User: The target is the H15 domain of early embryonic histone H1 from the sea urchin Strongylocentrotus purpuratus.

Target sequence: AHPPAAEMVATAITELKDRNGSSLQAIKKYIATNFDVQMDRQLLFIKRALKSGVEKGKLVQTKGKGASGSFKVNV

Starting minibinder, 72 residues: MEEEEEEEEEEAEAADAFNSAASMVRIIVTIVAIRVKKILKSGGLSGEEKAREIARLLRIAIEIVREILKKS

Predicted structure:
């Protein structure tokens, strides 16, 4: 089993430690490597978790718009 | 299997992942599990070295969890 997409995203961003935020591609790769998921099914939920996290102020989108940006956890 | 349960839960829990002590602890446990797997798969460490590294990781994780729960 794997955790919900929001927890996987939080784990990925925390572990990647990209100074300027982690891109969707980096988050996607981390999750595909470290969790037992079918990425073609999970990608939608990952994008929703990123969008929801930014909307609720839990993530900051540091670059771009929508799925093409970079994201970090907002303290 | 994992796919059925995970798809249902992912929509329901997306909004709360960052807001609760329980969610933060689950993230820490997940990170620990990932790092333990990597230590165990290392070809360059003896069993004793692996045990020492895992013990160090767990000690750090326990302190982080204690801080999270202290604030909750």

Where does the binder sit?

Expert: Its second helix lies against target E7, A10, T14, E15, Y30, N34 and F35. Its first helix and the following loop reach target P4, F45, R48, K56 and K58. Every structure and binding effect here is computed, not measured.

User: Binder T30, in helix 2, touches target F35. What does T30L do to affinity?

Expert: It raises predicted affinity and becomes the running best. The pose shifts, L30 meets target P3 and E7, and binder E8 gains target F45. Leucine probably fits the proline ring and glutamate's carbon stem better than short, polar threonine.

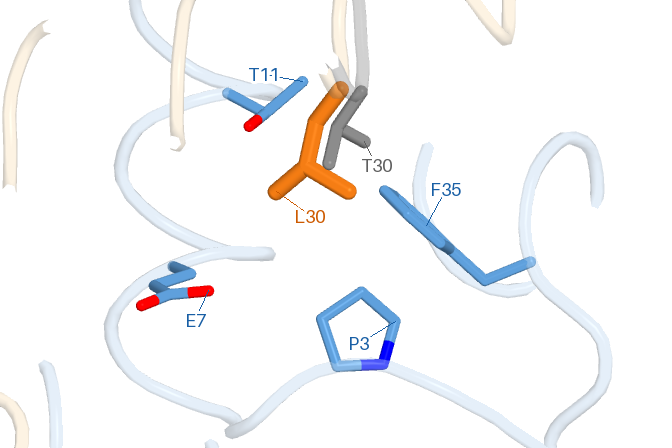
T30L near target P3, E7, T11 and F35, with the old side chain gray, the new one orange and target residues blue. Throughout, dashed lines are the polar contacts of just the one model drawn; the text follows the consensus of the predictions, so the two can differ.

User: Binder E11 touches target P4, L30 touches P3 and E7, and R35 pairs with E15. Before I order E11V/L30F/R35K, does it hurt binding?

Expert: Yes, predicted binding suffers, so the running best stays. No reliable pose emerges, leaving no contacts to show which edit is responsible.

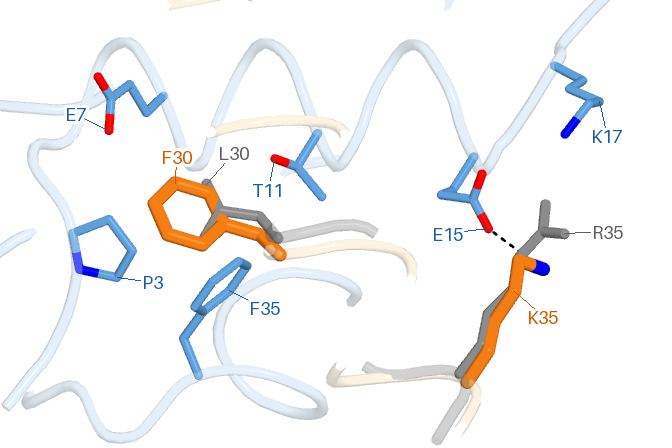
L30F and R35K with target P3, E7, T11, E15, K17 and F35.

User: Binder E8 contacts target F45 and R48, while A15 grazes A6 and N19 grazes K58. Evaluate E8D/A15Q/N19V: better, worse or equivalent?

Expert: Worse, as modelled, and it is dropped. Its placement is uncertain. Shorter aspartate might miss the salt bridge to target R48, but the edits cannot be separated.

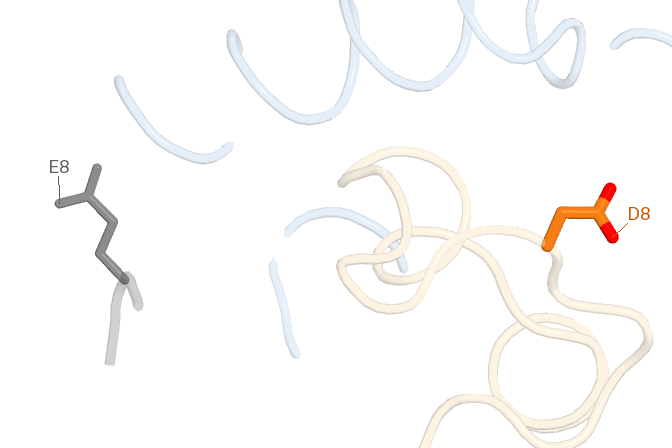
E8D, with the old binder laid onto the new pose and no target residue close enough to draw.

User: Binder loop residue N19 only brushes target K58, and K37 in helix 2 has no steady partner. Does N19G/K37R make the binder less effective?

Expert: No, it is predicted to be about equally effective, and is not kept. In a shifted pose, G19 still brushes target K58, while R37 hydrogen-bonds to the backbone of target N34, without evident net benefit.

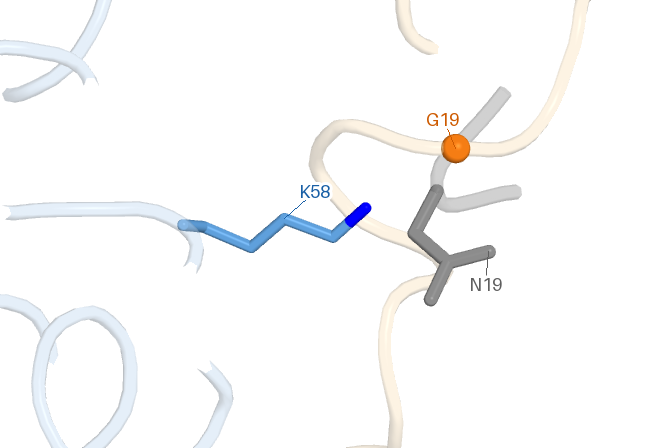
N19G with target K58.

User: Binder N19 skims target K58, and R35 forms a salt bridge with target E15. Does N19W/R35K improve recognition?

Expert: No, predicted recognition worsens, and both edits are discarded. The pose moves, W19 rests against target A10, K58 and V73, and K35 keeps the salt bridge. These contacts do not explain the decline.

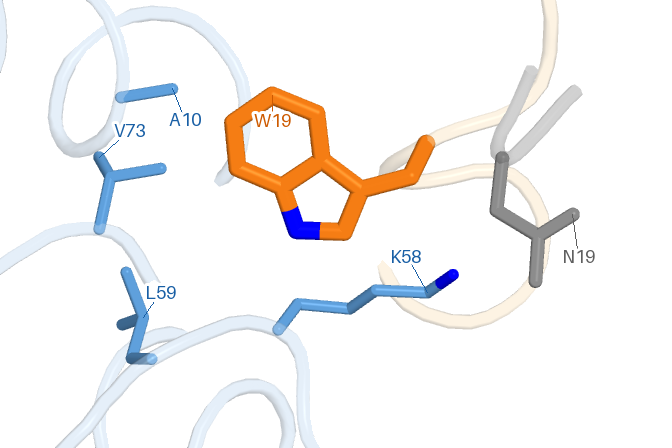
N19W with target A10, K58, L59 and V73.

User: Binder I27, in helix 2, rests on target A10. What does I27V do to affinity?

Expert: It leaves computed affinity about the same, so the running best stands. After a pose shift, V27 touches target E7 and A10. A smaller branched hydrophobic side chain apparently suffices.

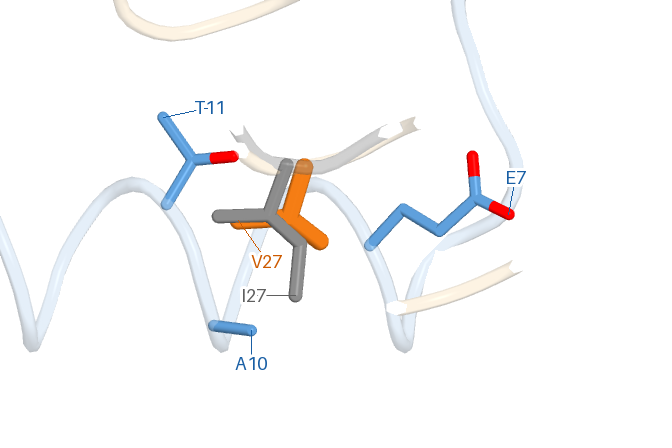
I27V with target E7, A10 and T11.

User: Binder N19 hardly reaches target K58, while L30 lies against target P3 and E7. Would N19D/L30T hurt binding?

Expert: Yes, modelled binding suffers, and neither edit is kept. D19 gains a salt bridge to target K58, and T30 hydrogen-bonds to target E7 and touches F35. However, the pose shifts and binder I31 loses target T14. Undoing the helpful leucine edit is the likely cost.

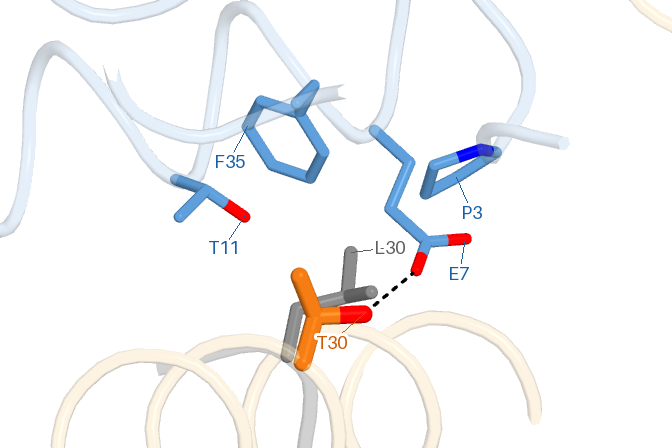
L30T with target P3, E7, T11 and F35.

User: Binder E10 in helix 1 and V29 in helix 2 currently lack steady target contacts. Is E10R/V29K better, worse or equivalent?

Expert: Slightly better in the prediction, making it the running best. R10 hydrogen-bonds to the backbone of target H2, while K29 finds no partner. Binder E11 gains target F45, and binder A14 gains target P4. Helix 1 may sit more snugly, though neither edit is isolated.

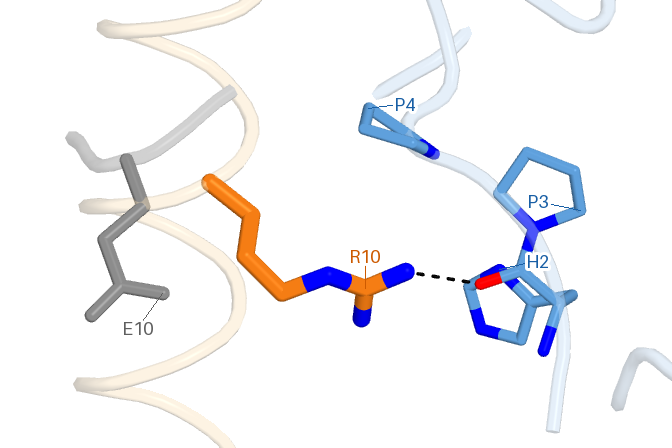
E10R with target H2, P3 and P4.

User: Binder N19 now hydrogen-bonds to target K58. Does N19Y render the binder less effective?

Expert: No, expected binding is about equal, and N19 stays. Y19 covers target A10, K58 and V73, but binder L30 loses target E7 and binder I34 loses target Y30. Gains and losses may cancel.

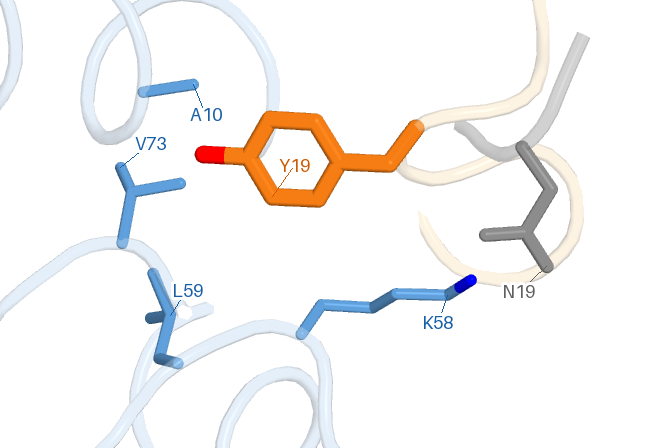
N19Y with target A10, K58, L59 and V73.

User: Binder I34 touches target Y30, N34 and F35, binder K38 grazes target N34, and I60 in helix 3 has no steady partner. Does I34V/K38Q/I60E improve recognition?

Expert: No, predicted recognition is essentially unaffected, and the variant is set aside. V34 loses target Y30, Q38 hydrogen-bonds to target N34, and E60 remains unengaged. The new bond might offset the reduced packing.

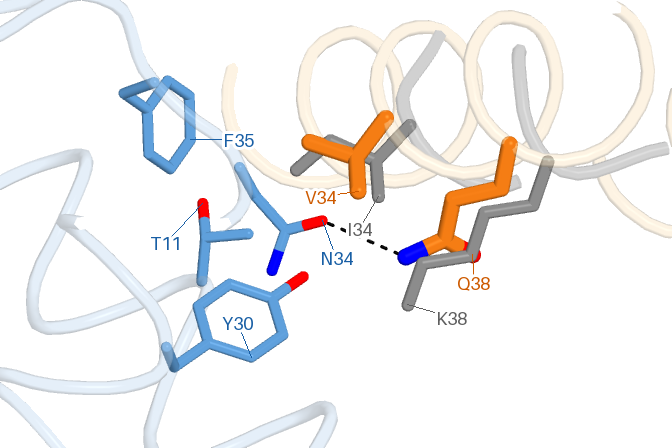
I34V and K38Q with target T11, Y30, N34 and F35.

User: Binder I27 sits against target A10. What does I27K do to affinity?

Expert: It sharply reduces predicted affinity and is rejected. The binder has no dependable placement. Although target E7 is nearby, burying a charge against alanine probably costs more than any salt bridge could return.

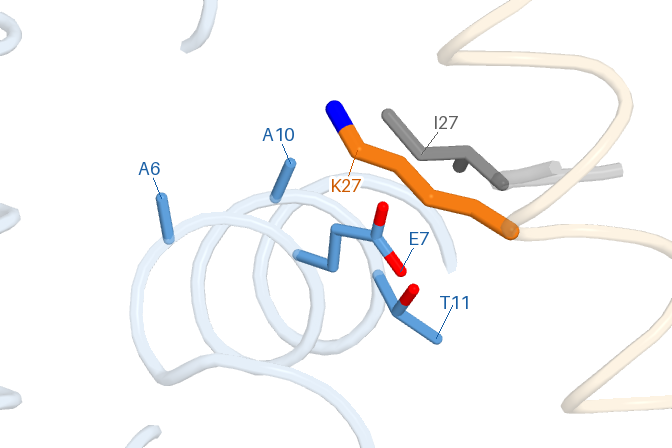
I27K with target A6, E7, A10 and T11.

User: Binder E2 and K70, near opposite ends of the chain, make no lasting target contact. Before I order E2S/K70R, does it hurt binding?

Expert: No, it is predicted to help slightly and becomes the running best. Neither new residue engages the target, but binder D16 gains a salt bridge to target K56. Any benefit seems indirect.

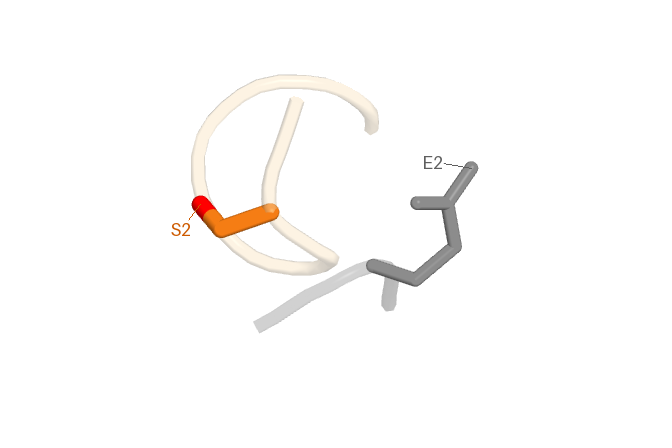
E2S, with no target residue close enough to draw.

User: Binder D16 pairs with target K56, L30 touches target P3, E7 and F35, and I31 touches target T14 and E15. Evaluate D16W/L30R/I31S.

Expert: A far worse binder by prediction, so it is dropped. No trustworthy pose remains. Removing a salt bridge and two hydrophobic side chains together plausibly dismantles the interface, though each edit's share is unknown.

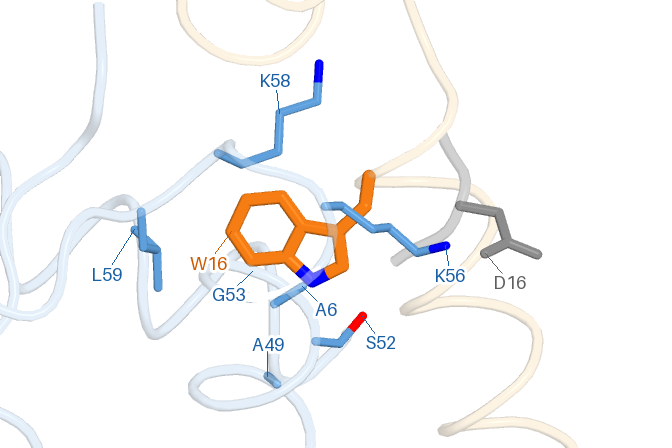
D16W with target A6, A49, S52, G53, K56, K58 and L59.

User: Binder I27 now touches target E7 and A10, while binder K37 and V65 have no steady partners. Does I27V/K37R/V65I make the binder less effective?

Expert: No, it is modelled as more effective and becomes the running best. V27 adds target T11, R37 hydrogen-bonds to target N34's backbone, and binder F18's backbone bonds to target K58. I65, in helix 3, stays unengaged. I27V alone and K37R with N19G are about neutral, so the combination or an indirect effect of V65I may matter.

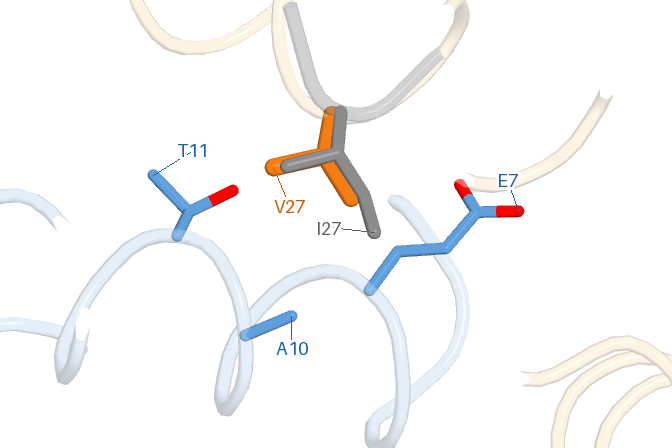
I27V with target E7, A10 and T11.

User: Neither binder I60 nor the terminal S72 holds a target contact. Does I60E/S72A improve recognition?

Expert: No, computed recognition worsens, and the running best stands. Neither new residue engages the target, yet the pose shifts and binder E8 and E11 lose target F45. Glutamate might disturb the binder's own packing, although the earlier variant containing I60E is neutral.

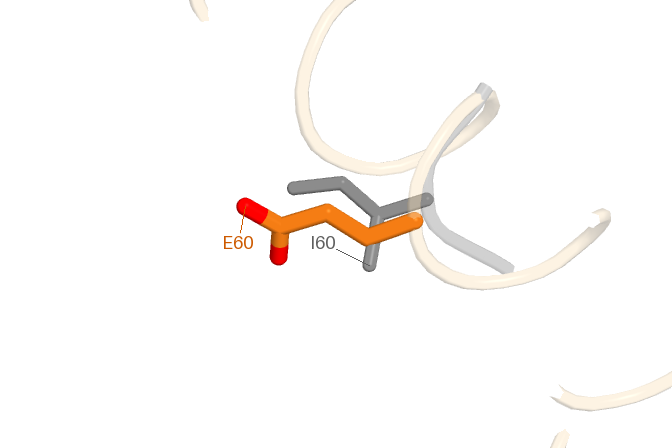
I60E, with no target residue close enough to draw.

User: Binder E13, V25 and A61, one in each helix, also lack stable target contacts. What does E13R/V25I/A61G do to affinity?

Expert: It probably reduces predicted affinity and is not kept. The new residues find no partners, while binder E8 loses target F45 and binder E11 loses target P4 and its hydrogen bond to A5. Glycine may loosen helix 3, but the cause is unclear.

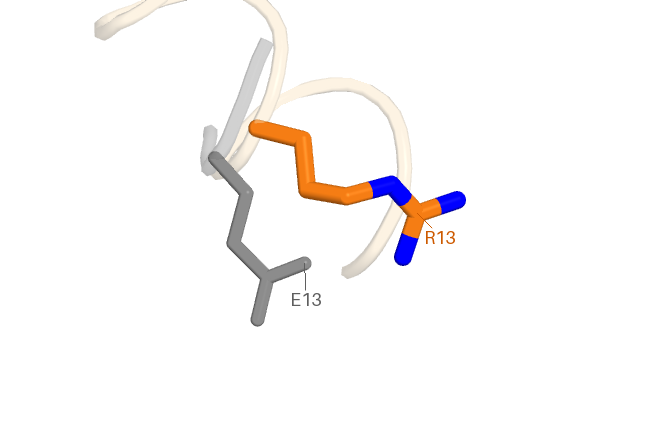
E13R, with no target residue close enough to draw.

User: Binder I34 nestles against target Y30, N34 and F35, while I64 in helix 3 has no steady partner. Would I34V/I64Q hurt binding?

Expert: Yes, expected binding suffers, so both isoleucines stay. V34 retains only target N34, and binder L30 also loses target F35. Lost aromatic packing is a plausible cause, since V34 keeps F35 in the earlier neutral variant, but I64Q may contribute.

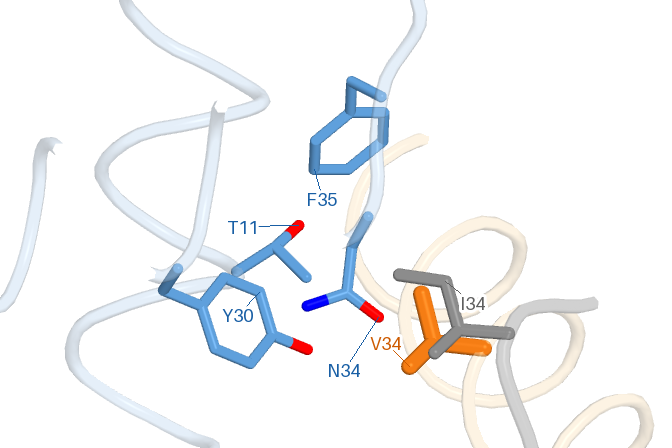
I34V with target T11, Y30, N34 and F35.

User: Binder D16 pairs with target K56, and V27 touches target E7, A10 and T11. Is D16Q/V27Y better, worse or equivalent?

Expert: Far worse, as predicted, and it is discarded. The binder cannot be placed reliably. Tyrosine may be too bulky where valine and isoleucine fit, and glutamine also gives up the salt bridge.

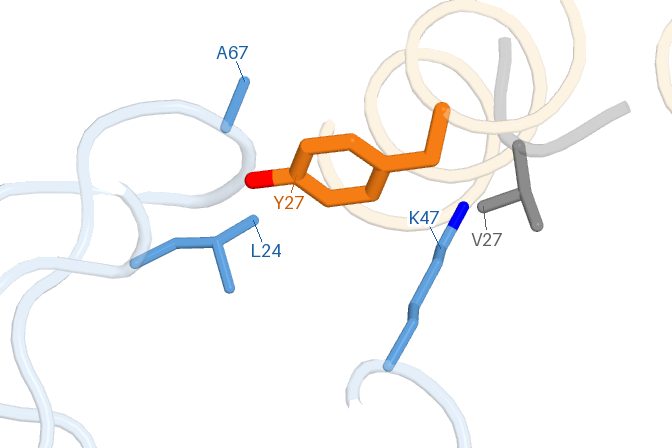
V27Y, with the old binder laid onto the new pose and target L24, K47 and A67 drawn.

User: Binder E8 touches target F45 and pairs with R48, while binder I31 lies on target T14 and E15. Does E8W/I31H render the binder less effective?

Expert: Yes, much less effective in the prediction, so it is rejected. No convincing pose forms. Both variants that make position 31 polar fare badly, suggesting a need for hydrophobic packing, but both also remove a salt bridge.

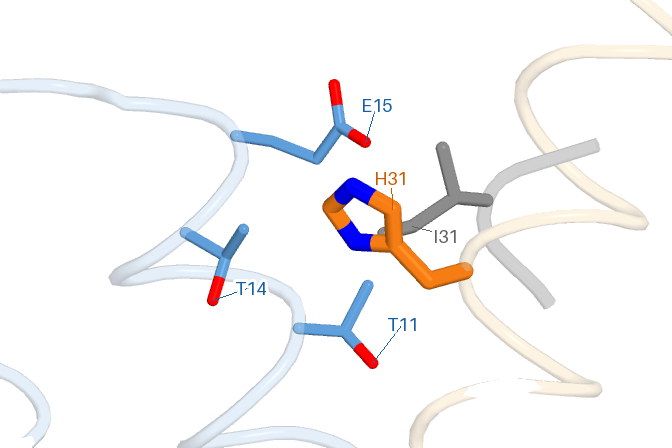
I31H with target T11, T14 and E15.

User: Which design is best overall?

Expert: The one carrying E2S/E10R/I27V/V29K/T30L/K37R/V65I/K70R. It is predicted to bind far better than the start, with moderate confidence in its interface.

Final sequence: MSEEEEEEEREAEAADAFNSAASMVRVIKLIVAIRVRKILKSGGLSGEEKAREIARLLRIAIEIIREILRKS

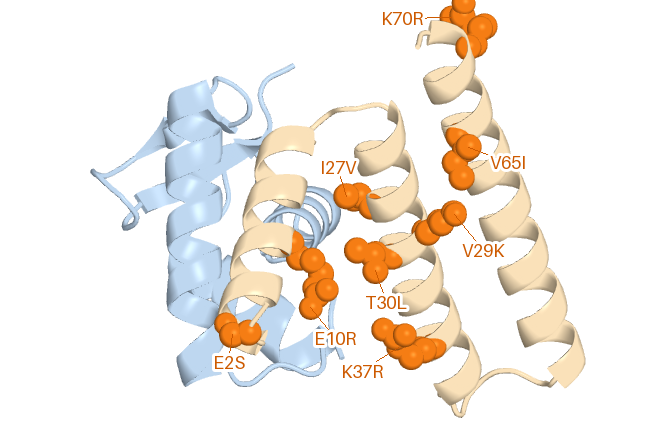
The whole final complex, with the target pale blue, the binder pale orange and side chains that differ from the start as orange spheres.

User: What does this target want from a binder?

Expert: The predictions favor an aliphatic face on binder helix 2. That means valine or isoleucine at 27 against target A10, leucine at 30 against target P3, E7 and F35, isoleucine at 31 against target T14 and E15, and isoleucine at 34 against target Y30, N34 and F35. Of these positions, only 27 and 30 have support from single edits.

Around that face, the favored design pairs binder E8, D16, R26 and R35 with the opposite charges of target R48, K56, E7 and E15, respectively. Binder F18 lays its ring against target A10, K58 and L59, while binder E11 and R37 hydrogen-bond to the target backbone.

The predictions argue against lysine at binder 27 and, less directly, against a bulky ring there, polar residues at 30 or 31, and giving up the salt bridges at 8 and 16. Aromatic residues at binder 19 add contacts without a predicted gain.